The starting design was a 63-residue minibinder that laid two helices against the YbaK/aminoacyl-tRNA synthetase-associated domain-containing protein of Bifidobacterium choloepi.

Target: MSMERTNMTAAGNSLRDRALALLDDANVEYRVVRHPAIDNVQEGFDRGVVELLGLEPGGIVRNLLVVDTHGNPVLIVTGDEGRVDLKAVKAAAGTTRLSFASPEIMMSALNTELGRVSLFDVLTTTHDNNDADSEEGRPVTVAVSAALQRYAGAIAFPLFSNAESIVFDAGHLVDVLQFLAEQCSIAVVTF

Starting binder: PPFNWSESQLIQALDDVEFFLARLLAGGDGDDEEFIEQLEELQRELEEALRRRRRRRRRRRRR

This is the structural model for those sequences.
Amino acid sequence: MSMERTNMTAAGNSLRDRALALLDDANVEYRVVRHPAIDNVQEGFDRGVVELLGLEPGGIVRNLLVVDTHGNPVLIVTGDEGRVDLKAVKAAAGTTRLSFASPEIMMSALNTELGRVSLFDVLTTTHDNNDADSEEGRPVTVAVSAALQRYAGAIAFPLFSNAESIVFDAGHLVDVLQFLAEQCSIAVVTF
Amino acid sequence: PPFNWSESQLIQALDDVEFFLARLLAGGDGDDEEFIEQLEELQRELEEALRRRRRRRRRRRRR
Repeated sequence: MSMERTNMTAAGNSLRDRALALLDDANVEYRVVRHPAIDNVQEGFDRGVVELLGLEPGGIVRNLLVVDTHGNPVLIVTGDEGRVDLKAVKAAAGTTRLSFASPEIMMSALNTELGRVSLFDVLTTTHDNNDADSEEGRPVTVAVSAALQRYAGAIAFPLFSNAESIVFDAGHLVDVLQFLAEQCSIAVVTF
Repeated sequence: PPFNWSESQLIQALDDVEFFLARLLAGGDGDDEEFIEQLEELQRELEEALRRRRRRRRRRRRR
């Protein structure tokens, strides 16, 4: 039961509800955790949020939106440990040279801003029931690290807020990605 | 970085940029180095924007 619609837009509330419905449909055991607002990982440790979410360092997820020379957006999703091999990302995604996505590309591809990019932002790419107007946008390629998909433990993502997170065991990530690919204009690759 | 970003957004952006600068592995040609240089320039811009915002706050509190 939702008792409060405070500072979210109608679109933001819809995306949050769709993310939760997706997880329910995928039979993912998850938690929604409200916590003190955090702006970086160090604040997450200092304010007890990392512990509250039940995360080890490997369960801290990072997201970066990049773009190739043809304007194809790629969302890199990886854990907080290890390296991000750009050669592997390009090979898996089938892209040309990568660069950092401009604010304009972040807004057009994922309706988001620098510092607020998250996997669940791909829900902004969904189309209405085989939408006849779907040809307007470029699909986002989600490039997920193999190490993150095999991680043993809890992972967390922002739930459209720096004070609310969704937490589930990383073993569910493959299923979550599959359900996202079925509902959104995305392609999923592993690097 | 945009002039109108909040201190919170600047901190979030800087954290992401610093993470990726520390973890990216270049693929052995100049293309990846250009991407890393873009992130380094963005880091400098974010740091300067944050310093400017903090200097303005200090001046107001001294008044």

The first helix ran from the target's Asp39 past Arg62 to Val84 and Leu86, and the second covered target residues Arg97 to Phe100. All structures and binding outcomes here were predictions, with no experimental affinity data behind them. Each mutant was made from the reference, the best binder so far, initially the starting design.

The first mutant changed alanine 22 to tryptophan, leucine 24 to glutamate and leucine 42 to methionine. Ala22 had grazed target Arg83, Leu24 had rested on target Val84 and Leu86, and Leu42 on target Phe100 and Leu114. Predicted recognition of the target was far poorer. Trp22 found no steady partner, Glu24 lost Val84 and Met42 lost Leu114. Placing a charge against hydrophobic side chains was one plausible cost.

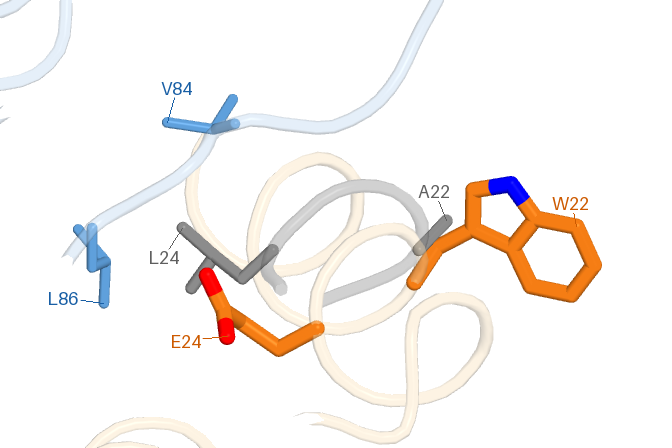
Leucine 24 to glutamate and alanine 22 to tryptophan near target Val84 and Leu86, with old side chains gray, new ones orange and target residues blue. Throughout, dashed lines are the polar contacts of just the one model drawn; the text goes by what most predictions agree on, which may be fewer bonds.

Next came tryptophan 5 to isoleucine, aspartate 16 to threonine and phenylalanine 35 to valine. These had respectively touched target Leu114, paired with target Arg62, and packed against target Val66, Leu86, Ser99 and Phe100. Against the reference, computed binding was judged far worse. No reliable pose emerged. Shrinking both aromatics may have removed too much packing.

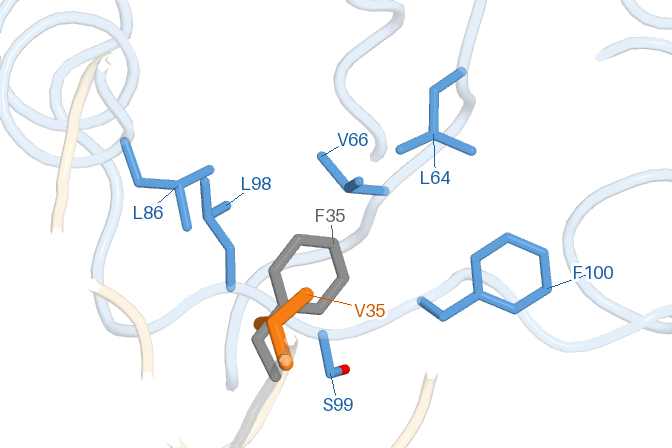
Phenylalanine 35 to valine, superimposed near target Val66, Leu86 and Phe100.

Another mutant combined alanine 22 to leucine, glycine 27 to alanine and phenylalanine 35 to tyrosine. Ala22 had skimmed target Arg83, Gly27 had no steady contact, and Phe35 had occupied the hydrophobic patch around target Val66. Versus the reference, it was predicted to bind far worse, and could not be placed with confidence. A buried hydroxyl or added bulk could have been responsible.

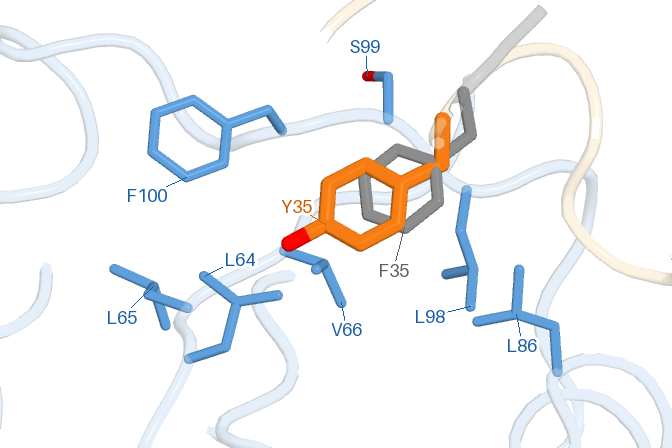
Phenylalanine 35 to tyrosine, superimposed near target Leu64, Val66 and Phe100.

Alanine 13 to glycine removed a methyl group that had leaned on target Leu114. By the model's reckoning, this was about as good a binder as the reference, which stayed. Gly13 only brushed target Leu114 and Gly115, so the methyl seemed dispensable.

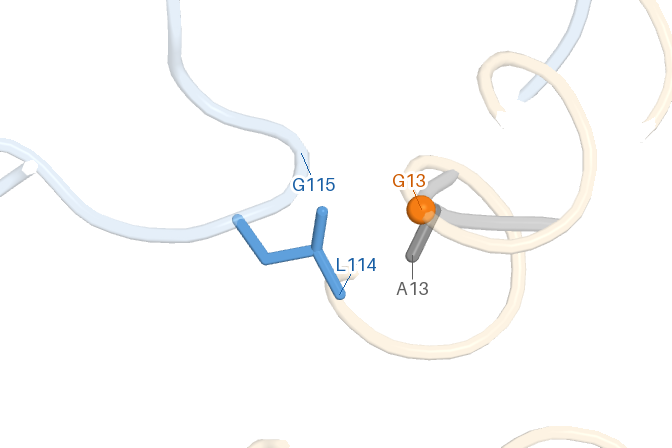
Alanine 13 to glycine beside target Leu114 and Gly115.

Glutamine 12 to arginine was tried with aspartate 16 to leucine and aspartate 31 to alanine. Gln12 had hydrogen-bonded to target Asp39, Asp16 had paired with target Arg62, and Asp31 had touched target Arg97. Predicted recognition was intact, and the reference stood. Arg12 formed salt bridges with target Asp39 and Glu113 but approached the like-charged Arg116. Leu16 traded its bridge for packing on target Leu64, and Ala31 kept its contact. Gains and losses may have cancelled.

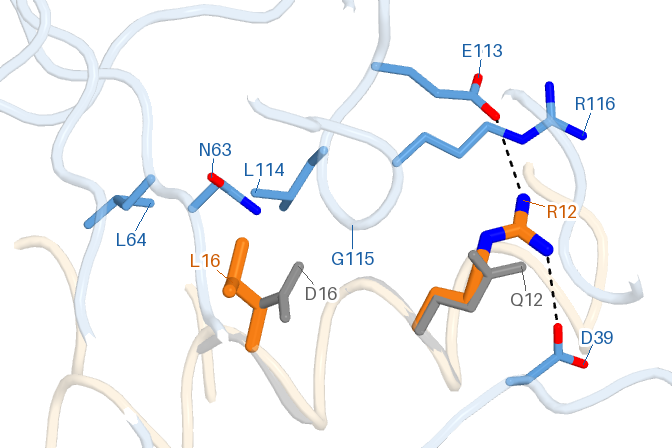
Glutamine 12 to arginine and aspartate 16 to leucine near target Asp39, Leu64, Glu113 and Arg116.

Leucine 25 to lysine altered a residue that had touched target Asp85 and made backbone hydrogen bonds with target Val84 and Leu86. Its computed binding was judged better, and it became the reference. Lys25 held no steady contact, so the gain was not directly explained. It may have come from resettling nearby, as binder Phe35 reached target Leu64 and binder Arg23 now paired with target Asp80.

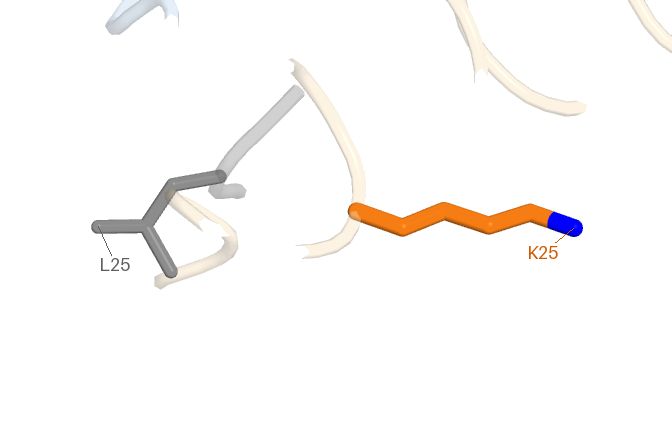
Leucine 25 to lysine in the superimposed designs, with no target residue near enough to draw.

Phenylalanine 19 to tyrosine, arginine 23 to phenylalanine and aspartate 29 to asparagine followed. Phe19 had packed on target Arg62 and Thr78, Arg23 had lain along target Asp80 to Val84, and Asp29 had paired with target Lys87. Versus the reference, the mutant was predicted to bind worse. Tyr19 gained hydrogen bonds to the backbone of target Gly79 and Gly82, but the salt bridges from positions 23 and 29 vanished, perhaps outweighing that gain.

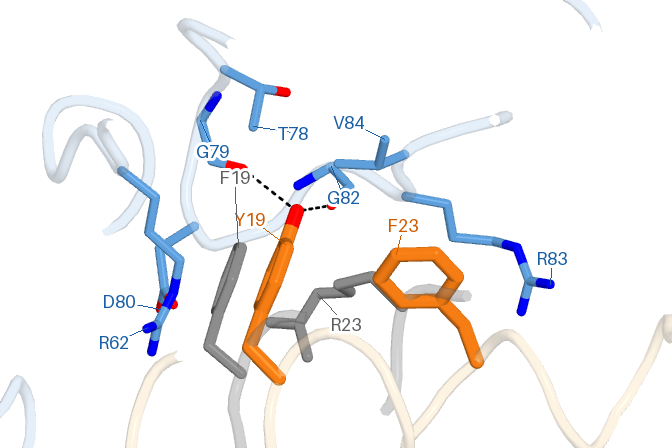
Phenylalanine 19 to tyrosine and arginine 23 to phenylalanine near target Arg62, Asp80 and Val84.

Arginine 23 to isoleucine was made alone. The arginine had paired with target Asp80, hydrogen-bonded to the backbone of Glu81 and Val84, and packed along that loop. The model reckoned this a weaker binder than the reference. Ile23 touched only Val84, suggesting that the acidic loop called for a long, positive side chain.

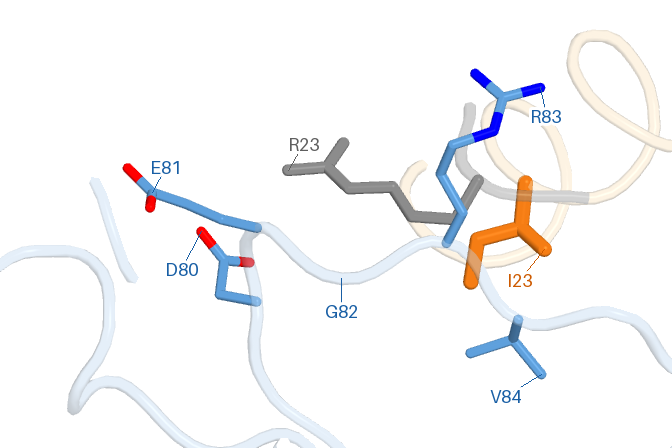
Arginine 23 to isoleucine beside target Asp80 to Val84.

The next mutations were proline 2 to tyrosine, glutamine 12 to methionine and leucine 24 to isoleucine. Pro2 had no steady partner, Gln12 had met target Asp39 and Gly115, and Leu24 had covered target Val84 and Leu86. Predicted recognition was better, and all three passed into the new reference. Tyr2 lightly touched target Phe100, Pro103 and Leu114. Met12 gave up the Asp39 hydrogen bond but added packing on target Arg116, and Ile24 kept both partners. Extra nonpolar contact may have helped, though no mutation could be credited individually.

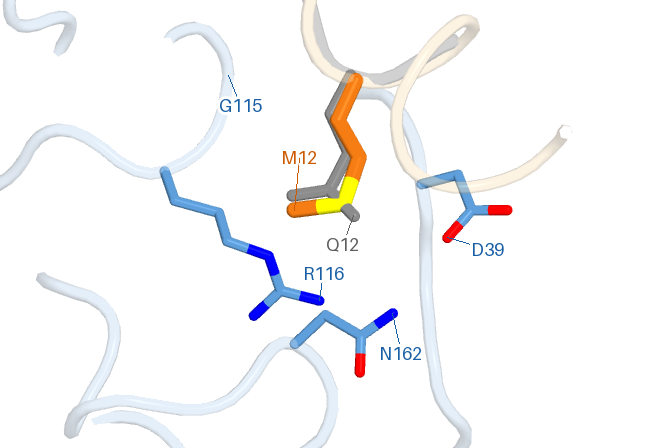
Glutamine 12 to methionine among target Asp39, Gly115 and Arg116.

Proline 1 to glycine accompanied phenylalanine 19 to tryptophan and arginine 23 to asparagine. Pro1 had no steady contact, Phe19 had rested on target Arg62, Thr78 and Asp80, and Arg23 had gripped the Asp80 loop. Computed binding was judged worse than the reference's. Trp19 hydrogen-bonded to Asp80, but Asn23 kept only its backbone link to target Val84. Losing the arginine was a likely cost.

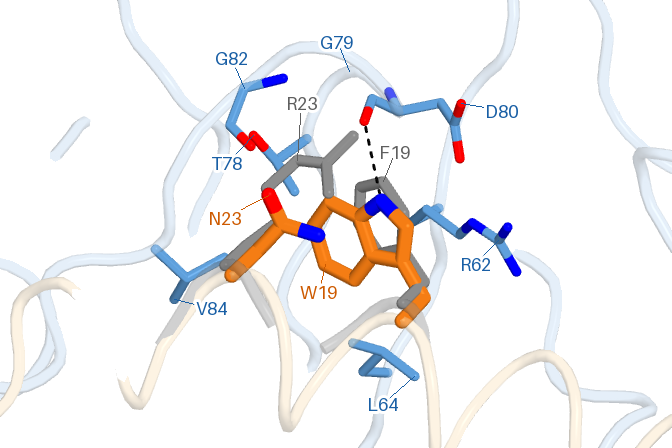
Phenylalanine 19 to tryptophan and arginine 23 to asparagine near target Arg62, Asp80 and Val84.

Glutamine 38 to aspartate replaced a residue that had packed on target Ser99 and Phe100 and hydrogen-bonded to the latter's backbone. The mutant was predicted to bind about equally well, and the reference was kept. Asp38 made no lasting contact, so those interactions apparently added little.

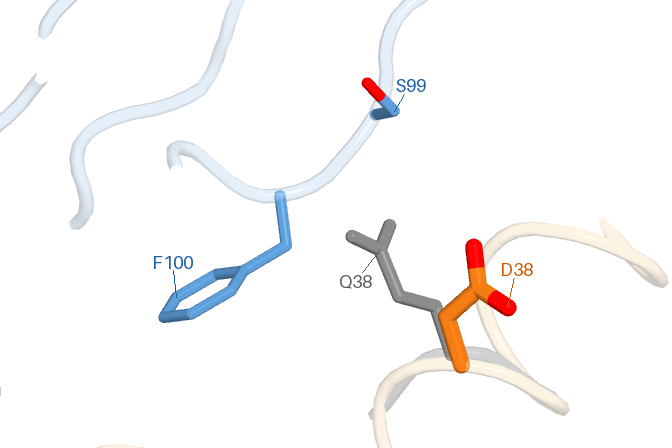
Glutamine 38 to aspartate near target Ser99 and Phe100.

Aspartate 15 to tyrosine came with phenylalanine 20 to valine and glutamine 38 to tyrosine. Asp15 had engaged target Asn40, Val41 and Arg62, Phe20 had packed on target Arg62 to Leu64, Thr78 and Val84, and Gln38 on target Ser99 and Phe100. The model rated this a far weaker binder, and the pose shifted. Tyr15 lost the Arg62 salt bridge, Val20 touched only Phe100, and Tyr38 kept the backbone hydrogen bond. Losing both a central charge pair and a ring probably loosened the first helix.

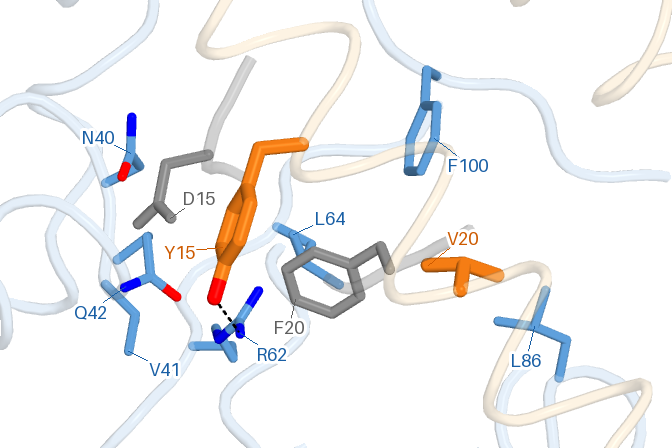
Aspartate 15 to tyrosine and phenylalanine 20 to valine near target Asn40, Arg62 and Phe100.

Alanine 13 to glutamate was combined with aspartate 15 to asparagine and aspartate 16 to glutamine. Ala13 had touched target Leu114, and both aspartates had paired with target Arg62. Predicted recognition was far poorer, with no dependable pose. Arg62 may have needed at least one acidic partner, or Leu114 may have suited glutamate poorly.

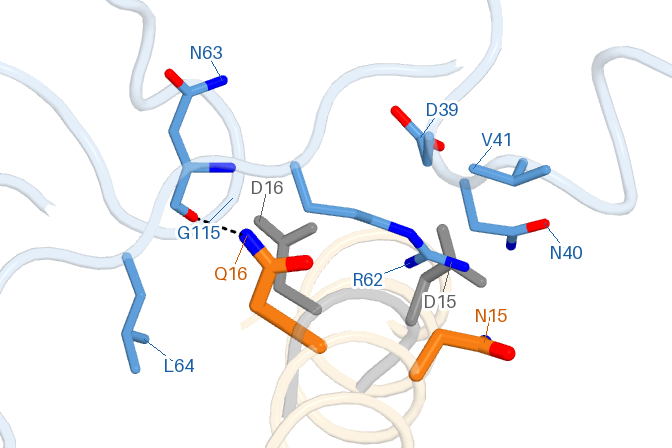
Aspartate 15 to asparagine and aspartate 16 to glutamine near target Asn40, Val41 and Arg62.

Phenylalanine 19 to tryptophan returned, with phenylalanine 20 to methionine and glycine 27 to serine. Both rings had touched target Arg62 and Thr78, while Gly27 had skimmed target Arg83 to Asp85. Computed binding was judged worse. Trp19 again hydrogen-bonded to target Asp80, but binder Arg23 lost its bridge there. Met20 retained only target Leu64 and Val84, suggesting a poorer fit, and Ser27 had no steady partner.

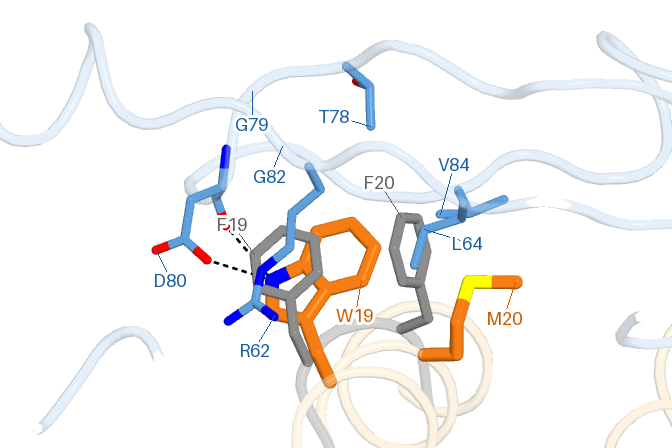
Phenylalanine 19 to tryptophan and phenylalanine 20 to methionine near target Arg62, Leu64 and Asp80.

Leucine 39 to alanine shortened a side chain lying on target Phe100. It was predicted to bind about as well as the reference, which remained. Ala39 still reached Phe100, so a methyl seemed sufficient.

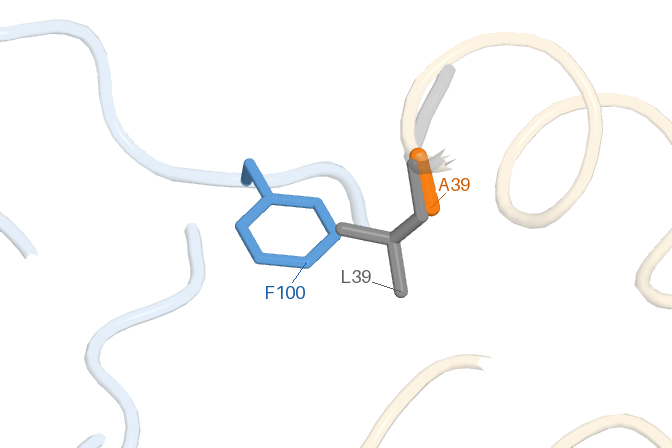
Leucine 39 to alanine beside target Phe100.

Arginine 23 to asparagine was then made alone, at the position that had engaged target Asp80 to Val84. By the model's reckoning, it was a weaker binder. Asn23 kept Arg83 packing and the Val84 backbone bond but lost Asp80 and Glu81. Polarity without length and charge appeared insufficient.

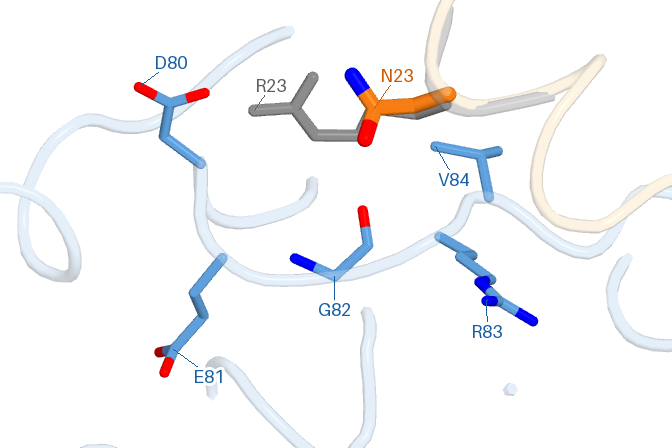
Arginine 23 to asparagine beside target Asp80 to Val84.

Glutamine 38 to tryptophan revisited the contact with target Ser99 and Phe100. Predicted recognition was far poorer, and no trustworthy pose was found. Since aspartate had been tolerated and tyrosine had appeared in a much weaker mutant, bulk seemed the likely problem.

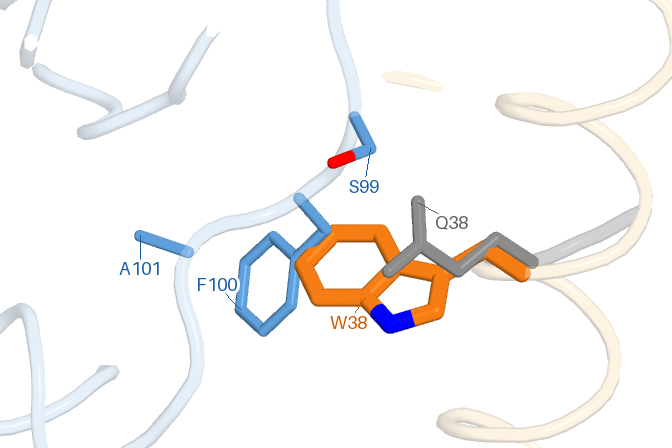
Glutamine 38 to tryptophan, superimposed near target Ser99, Phe100 and Ala101.

Phenylalanine 20 to methionine and glycine 27 to serine were joined by aspartate 32 to threonine. Phe20 had spanned target Arg62 to Leu64, Thr78 and Val84, Gly27 had grazed the Arg83 loop, and Asp32 had touched target Leu86. Computed binding was judged worse. Met20 kept only Leu64, Ser27 and Thr32 made slight contact, and binder Arg23 again lost target Asp80. The missing ring was a plausible cause, though Ser27 could have contributed.

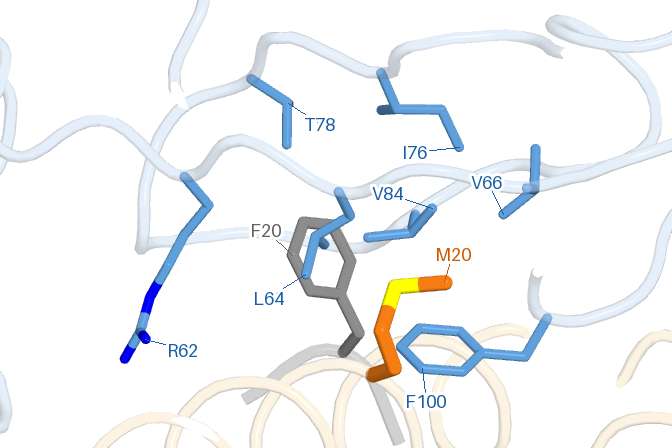
Phenylalanine 20 to methionine near target Arg62, Leu64, Thr78 and Val84.

The best design therefore carried Tyr2, Met12, Ile24 and Lys25. It was predicted to bind far better than the start, with a confidently modelled interface.

Final binder: PYFNWSESQLIMALDDVEFFLARIKAGGDGDDEEFIEQLEELQRELEEALRRRRRRRRRRRRR

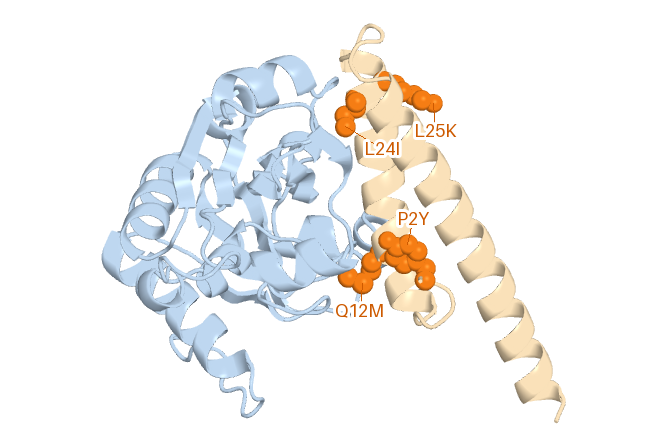
The final complex, with the target pale blue, the binder pale orange and side chains differing from the start as orange spheres.

The predictions favored a long, positive side chain at binder position 23, facing target Asp80, and acids at 15 and 16 facing target Arg62, although leucine at 16 was tolerated in one combination. They favored phenylalanines at 19 and 20 over target Arg62 and Thr78, another at 35 against target Val66, Leu86 and Phe100, and an aliphatic residue at 24. Those preferences rested on combined mutations, as did the support for Tyr2 and Met12. Lysine was preferred to leucine at 25, while positions 13 and 39 tolerated smaller residues. The clearest things to avoid were replacing Arg23 with a neutral residue and putting tryptophan at 38. Enlarging Ala22 or Gly27, charging position 24 and removing both acids facing Arg62 were also suspect.